# Fitting a minibinder to a DUF3592 domain

An arginine on a loop offers a positive charge at one edge of this binding site, away from a largely hydrophobic helix that forms its core. The target is a DUF3592 domain-containing protein from Bacteroides reticulotermitis, and the binder is an 87-residue helical miniprotein.

Target sequence: MKNIYKWTPIILLSGVILAFALKNTYYNIILKKRGTCVKAKVFNVYRAGRKGTMNIEYEFKVNDITYTNSDMGSDEVGDTISVVYLPNDPTINRPSNILHIDCNNHK

Starting binder: MSEEDKIMFILLKSLVESVIELFENNASPDEEFINTVVSYFELIAEYNPEFRDIVEKFLKRRNKRTRRRDIIEDLEDIAEKLEEELE

All structures and binding outcomes here are computed, and none is measured. Each mutant is compared with the parent sequence, the best design so far, and replaces it only by ranking higher. Residues belong to the binder unless marked as the target's.

## 1. L15W/L22D

In helix 1, L15 packs against target L13, S14 and I17, and L22 against target F20 and A21. What does L15W/L22D do?

Prediction: The mutant ranks much lower. W15 hydrogen-bonds to target S14 but loses target L13, while D22 has no steady partner. Both bulk and charge may suit this hydrophobic surface poorly.

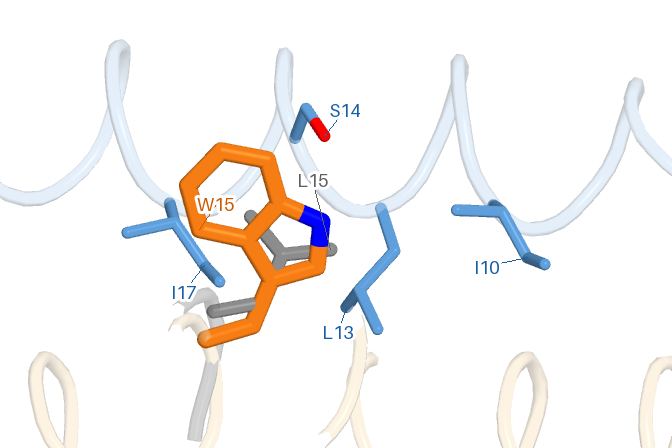
L15W is shown with the old side chain in gray, the new in orange, and target I10, L13, S14 and I17 in blue. Here and below, any dashes link polar atoms that lie close in one sampled model; the text goes by what most predictions agree on, which may be fewer bonds.

## 2. E4K/L15T/T36S/L43I

E4 hydrogen-bonds to target N3 and W7, and L15 meets the target helix. In helix 2, T36 touches target V16 and L43 target P9. How does E4K/L15T/T36S/L43I fare?

Prediction: It falls far behind, with no reliable binding geometry. Lost hydrophobic surface at 15 is one possible cause.

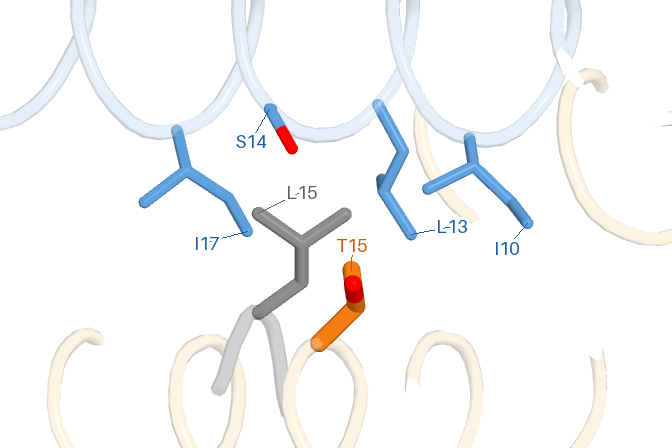
L15T beside target L13, S14 and I17.

## 3. D5E/A27G/F33D/D77G

D5 and D77 form salt bridges with target K6 and R50, respectively. Loop residue A27 touches target R94, and F33 covers target V16 and F20. What follows from D5E/A27G/F33D/D77G?

Prediction: The ranking holds about level. Both bridges vanish and G27 makes little contact, but D33 keeps target F20 and pairs with target K23, perhaps compensating.

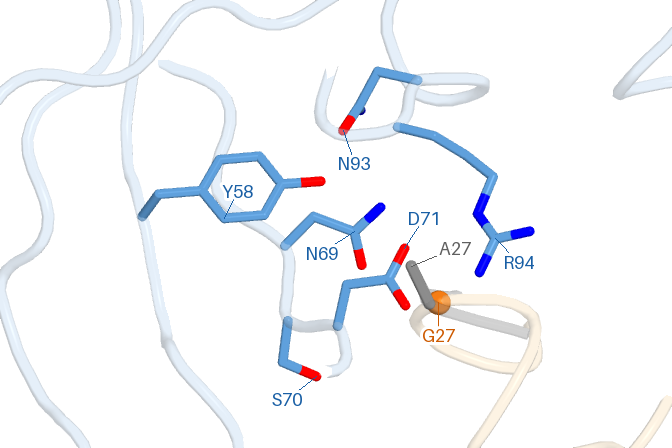
A27G near target N69, S70, D71 and R94.

## 4. L12A/A27V/L43S/D77E

L12, A27, L43 and D77 contact target I10, R94, P9 and R50, respectively. Where does L12A/A27V/L43S/D77E land?

Prediction: It ranks far lower, and its placement is uncertain. Trimming two leucines plausibly removes needed packing.

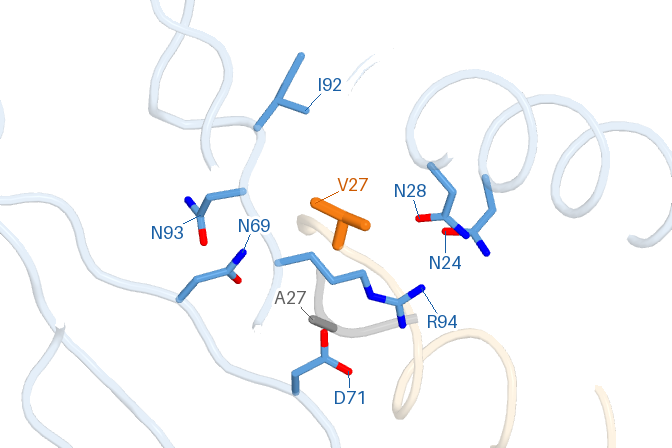
A27V near target N24, N28 and R94.

## 5. I7W/D30F/I44F/E76D

I7 grazes target W7, D30 pairs with target K23, and I44 packs on target P9 and I10. In helix 4, E76 lies against target G49 and R50. What about I7W/D30F/I44F/E76D?

Prediction: Predicted affinity decreases. W7 adds little and D76 preserves its contacts, but F30 loses the salt bridge and F44 loses target I10, making those two the likelier culprits.

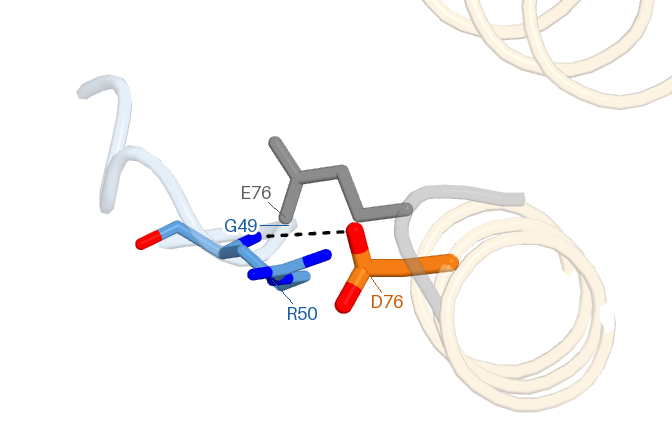
E76D beside target G49 and R50.

## 6. V19Y/S28N

V19 touches target I17, and S28 hydrogen-bonds to target N69. How does V19Y/S28N compare?

Prediction: The mutant ranks lower. Y19 reaches target L13, V16 and I17, yet L11, L15 and L22 each lose a contact, and N28 has no steady partner. The large ring may displace its neighbors.

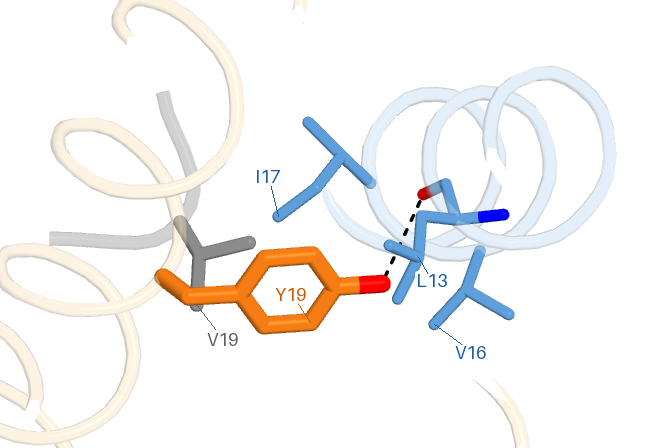
V19Y against target L13, V16 and I17.

## 7. L11A/R68K

L11 packs on target I10, while R68 in helix 4 only skims the target's strands. Does L11A/R68K matter?

Prediction: The ranking hardly moves. A11 touches target W7 and K68 hydrogen-bonds to target N55, possibly offsetting the lost leucine packing.

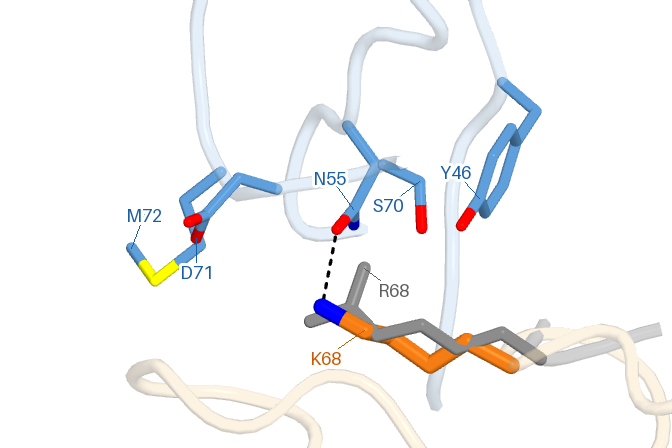
R68K near target Y46, N55 and S70.

## 8. E24Q

Near the end of helix 1, E24 just brushes target M72. What happens when E24Q removes its charge?

Prediction: Predicted affinity increases, and this mutant becomes the parent sequence. Q24 packs on target A48 and hydrogen-bonds to its backbone, while its own backbone bonds to target N55. I72 also gains target A48 and G49. A neutral amide probably settles here more easily than a carboxylate, which is costly to strip of water.

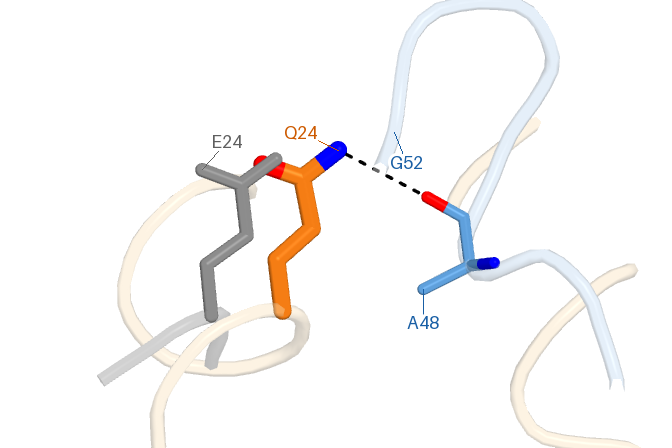
E24Q beside target A48 and G52.

## 9. A27N/E76D

A27 now shares a backbone hydrogen bond with target S70, and E76 contacts target G49 and R50. What does A27N/E76D bring?

Prediction: It comes out ahead, and both substitutions carry forward. N27 hydrogen-bonds to target N24, N28 and the N93 backbone, and packs on target R94. D76 keeps the glutamate's contacts, while Q24 loses its bond to target A48. The new network around N27, whose amide both donates and accepts, is the likelier explanation, though neither change is tested alone.

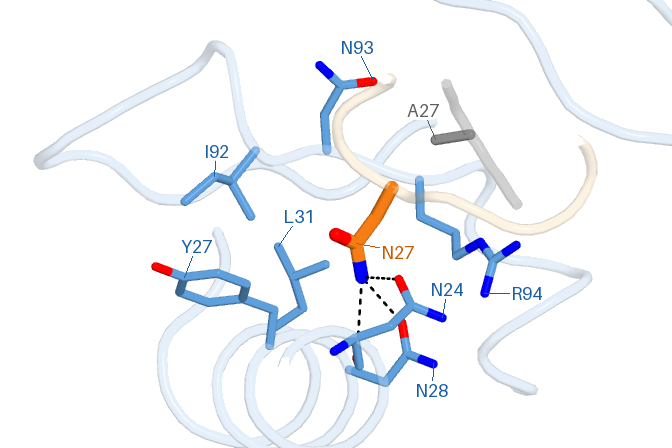
A27N among target N24, N28, N93 and R94.

## 10. L12Y/P29K/E32A/I72T

L12 packs on target I10 and I72 on target A48. P29 and E32 only graze target N69 and F20, respectively. How does L12Y/P29K/E32A/I72T do?

Prediction: The mutant ranks much lower and has no dependable docked position. Position 12 may need leucine's particular size, since the mutant with alanine there also falls far behind.

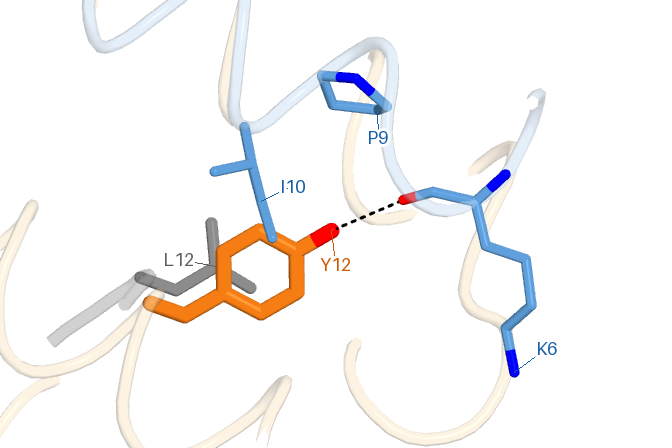
L12Y near target K6, P9 and I10.

## 11. Y47F/R68L

Y47 in helix 2 packs on target Y5 and K6, and R68 now rests on target S70. What is the effect of Y47F/R68L?

Prediction: It comes out behind. F47 keeps both partners, but L68 makes little contact, and N25 and N27 each lose a bond to target N24. Leucine may be a poor match for the polar surface opposite 68.

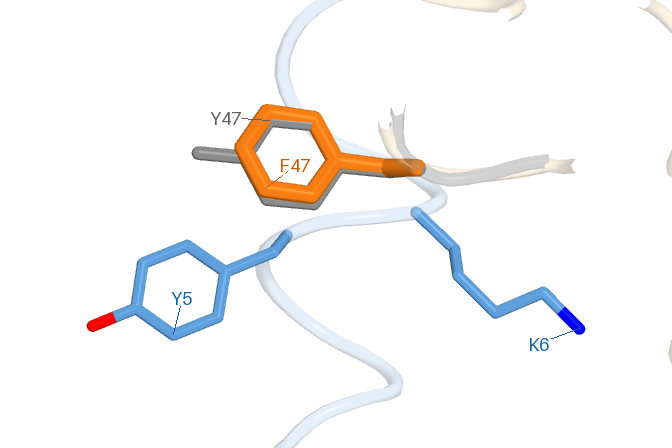
Y47F beside target Y5 and K6.

## 12. E87Q

The last binder residue, E87, has no steady target contact. Does E87Q register?

Prediction: Predicted affinity is essentially unchanged. Q87 is equally detached, so charge here seems unimportant.

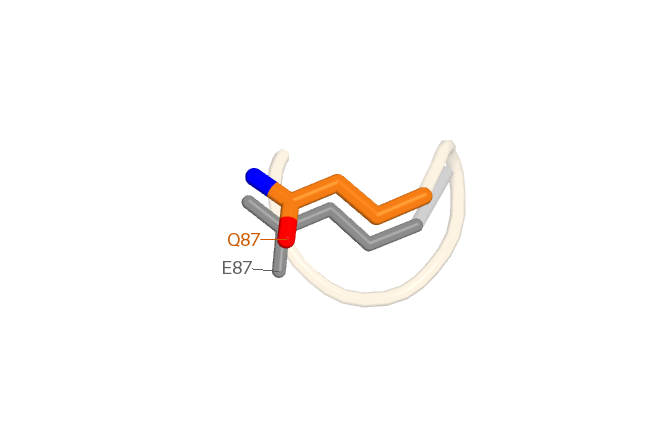
E87Q, with no target residue close enough to draw.

## 13. M8Q/S18A/T36E/Y47V

M8 packs on target K6, W7 and I10, and S18 grazes target I17. T36 touches target V16, and Y47 target Y5 and K6. Where does M8Q/S18A/T36E/Y47V rank?

Prediction: It ranks higher and becomes the parent sequence. Q8 keeps target W7 and I10, A18 still makes little contact, and V47 keeps only target K6. E36 spans target V16 and F20, and E32 gains a salt bridge to target K23. Those gains may help, as may alanine's preference for helices, but the contributions cannot be separated.

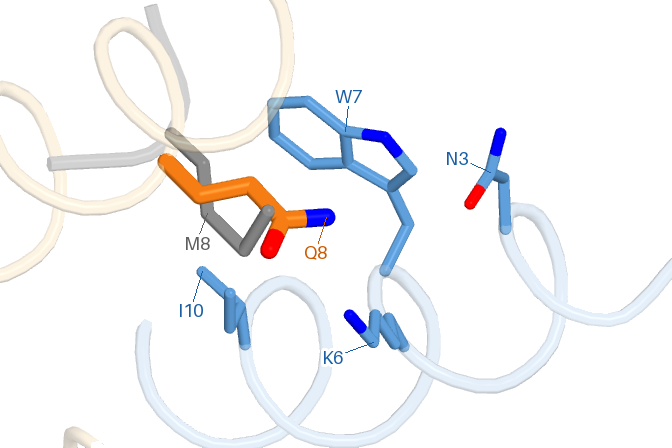
M8Q beside target K6, W7 and I10.

## 14. L22Y/N27Y/Y40M/E80K

L22 packs on target I17 and A21, and N27 holds its network. Y40 covers target L12, L13 and V16, while E80 skims target R50. What does L22Y/N27Y/Y40M/E80K do?

Prediction: Predicted affinity decreases sharply. Y22 shifts to target F20, and Y27 packs without the hydrogen bonds. M40 and K80 change little in their contacts, which points toward the two new tyrosines.

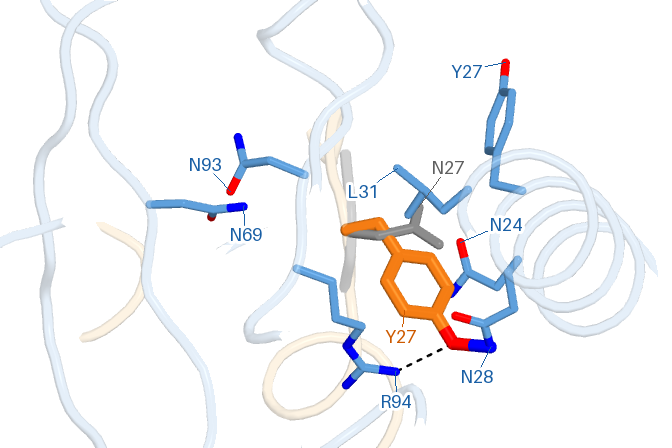
N27Y near target N24, Y27, N28 and R94.

## 15. L22I/E36D/L43M/R68Q

L22 meets target I17 and A21, E36 spans target V16 and F20, L43 grazes target P9, and R68 hydrogen-bonds to target N69 and S70. How does L22I/E36D/L43M/R68Q compare?

Prediction: The mutant drops far behind. M43 packs on target P9, but I22 touches only target F20, D36 only target V16, and Q68 only target S70. Shorter or differently branched side chains apparently fit less well.

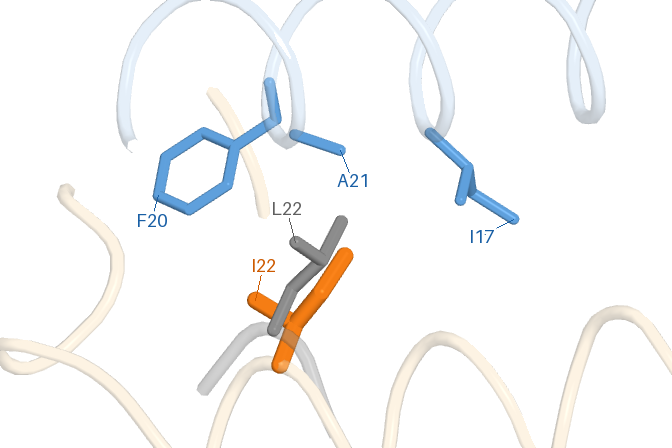
L22I beside target I17, F20 and A21.

## 16. E32Q/R69Y

E32 packs on target F20 and pairs with target K23, while R69 lies against target Y46. What comes of E32Q/R69Y?

Prediction: It ranks much lower. Y69 keeps its partner, but neutral Q32 loses the salt bridge, and E36 slips off target F20. The missing charge is a plausible cause.

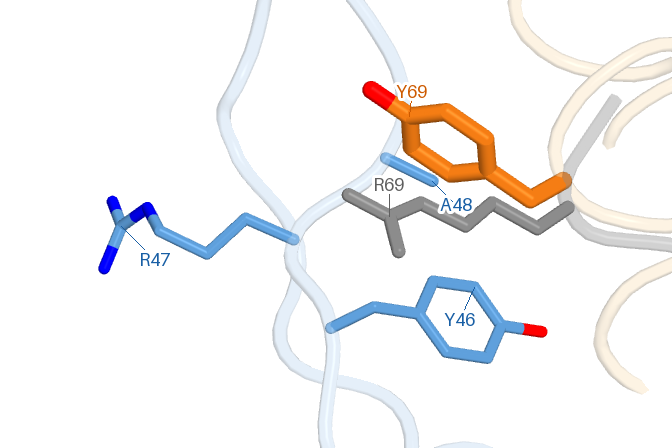
R69Y beside target Y46, R47 and A48.

## 17. Q8R/N27D/E36R/E80Q

Q8 touches target W7 and I10, N27 bonds around target N24, E36 spans target V16 and F20, and E80 skims target R50. What about Q8R/N27D/E36R/E80Q?

Prediction: Predicted affinity decreases steeply. Q80 packs on target R50, and D27 trades its network for a salt bridge with target R94. R8 brings like charge close to target K6, and R36 retains little contact. Repulsion and lost hydrogen bonds probably outweigh the new bridge.

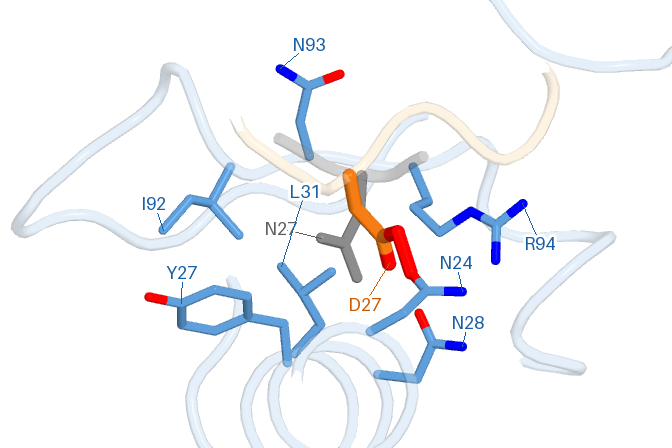
N27D among target N24, N28, N93 and R94.

## 18. Q24L/N25Q/N27G/R68K

Q24 packs on target M72, N25 and N27 both engage target N24 and R94, and R68 bonds to target N69 and S70. How does Q24L/N25Q/N27G/R68K fare?

Prediction: The mutant ranks far lower. L24 moves to target T53, Q25 meets target M72 and R94, and G27 and K68 are nearly disengaged. Glycine and lysine are tolerated in earlier mutants, perhaps because that parent sequence has no such network to lose.

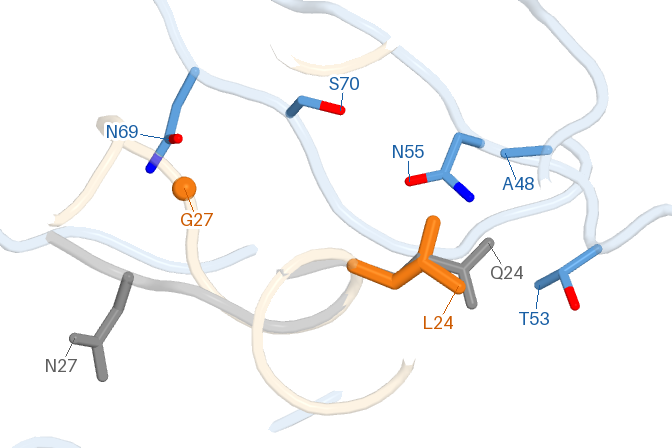
N27G and Q24L near target A48, T53, N55, N69 and S70, with the old binder overlaid on the new pose.

## 19. D76W

D76 packs on target G49 and R50 and hydrogen-bonds to the latter's backbone. What does D76W do?

Prediction: Predicted affinity decreases greatly. W76 touches target G49 and K51 but loses target R50, and N27 loses part of its network. The bulky ring seems to shift the binder enough to disturb contacts elsewhere.

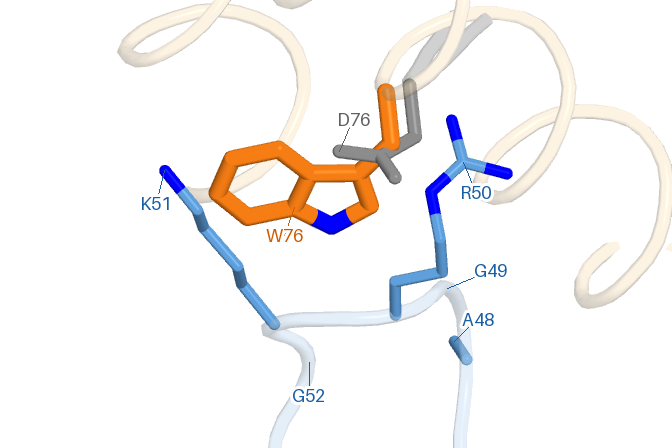
D76W beside target G49, R50 and K51.

## What the predictions favor

The best design is mutant 13, which carries M8Q/S18A/E24Q/A27N/T36E/Y47V/E76D. It ranks far above the start and has a confidently modelled interface.

Final binder: MSEEDKIQFILLKSLVEAVIELFQNNNSPDEEFINEVVSYFELIAEVNPEFRDIVEKFLKRRNKRTRRRDIIEDLDDIAEKLEEELE

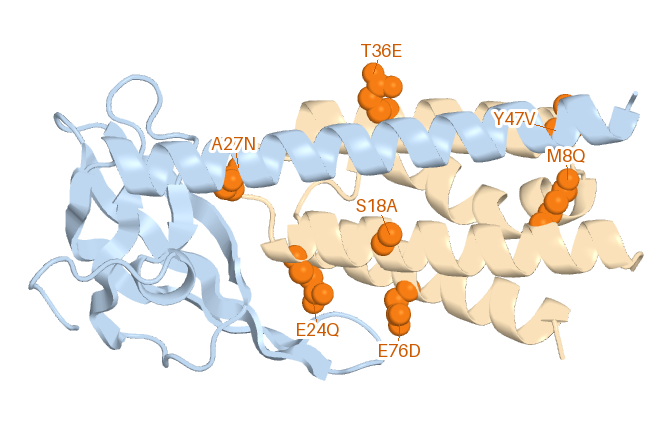
The final complex, with the target pale blue, the binder pale orange, and side chains that differ from the start as orange spheres.

Along the target helix, the predictions favor hydrophobic side chains of matching shape: leucines at 12, 15 and 22, with V19, Y40 and I44 alongside. Glutamates at 32 and 36 lie against target F20, and the first also pairs with target K23.

The polar patch favors neutral amides, with glutamine at 24 and asparagines at 25 and 27, supported by R68 near target N69 and S70. The target's R50 loop suits an acidic residue at 76, with E83 supplying a salt bridge.

The changes to avoid are added bulk at 76, resized or reshaped core leucines, positive charge beside target K6, and loss of the N27 network. The single substitutions give the clearest evidence, for glutamine at 24 and against tryptophan at 76. The other preferences are inferred from contacts and combined changes.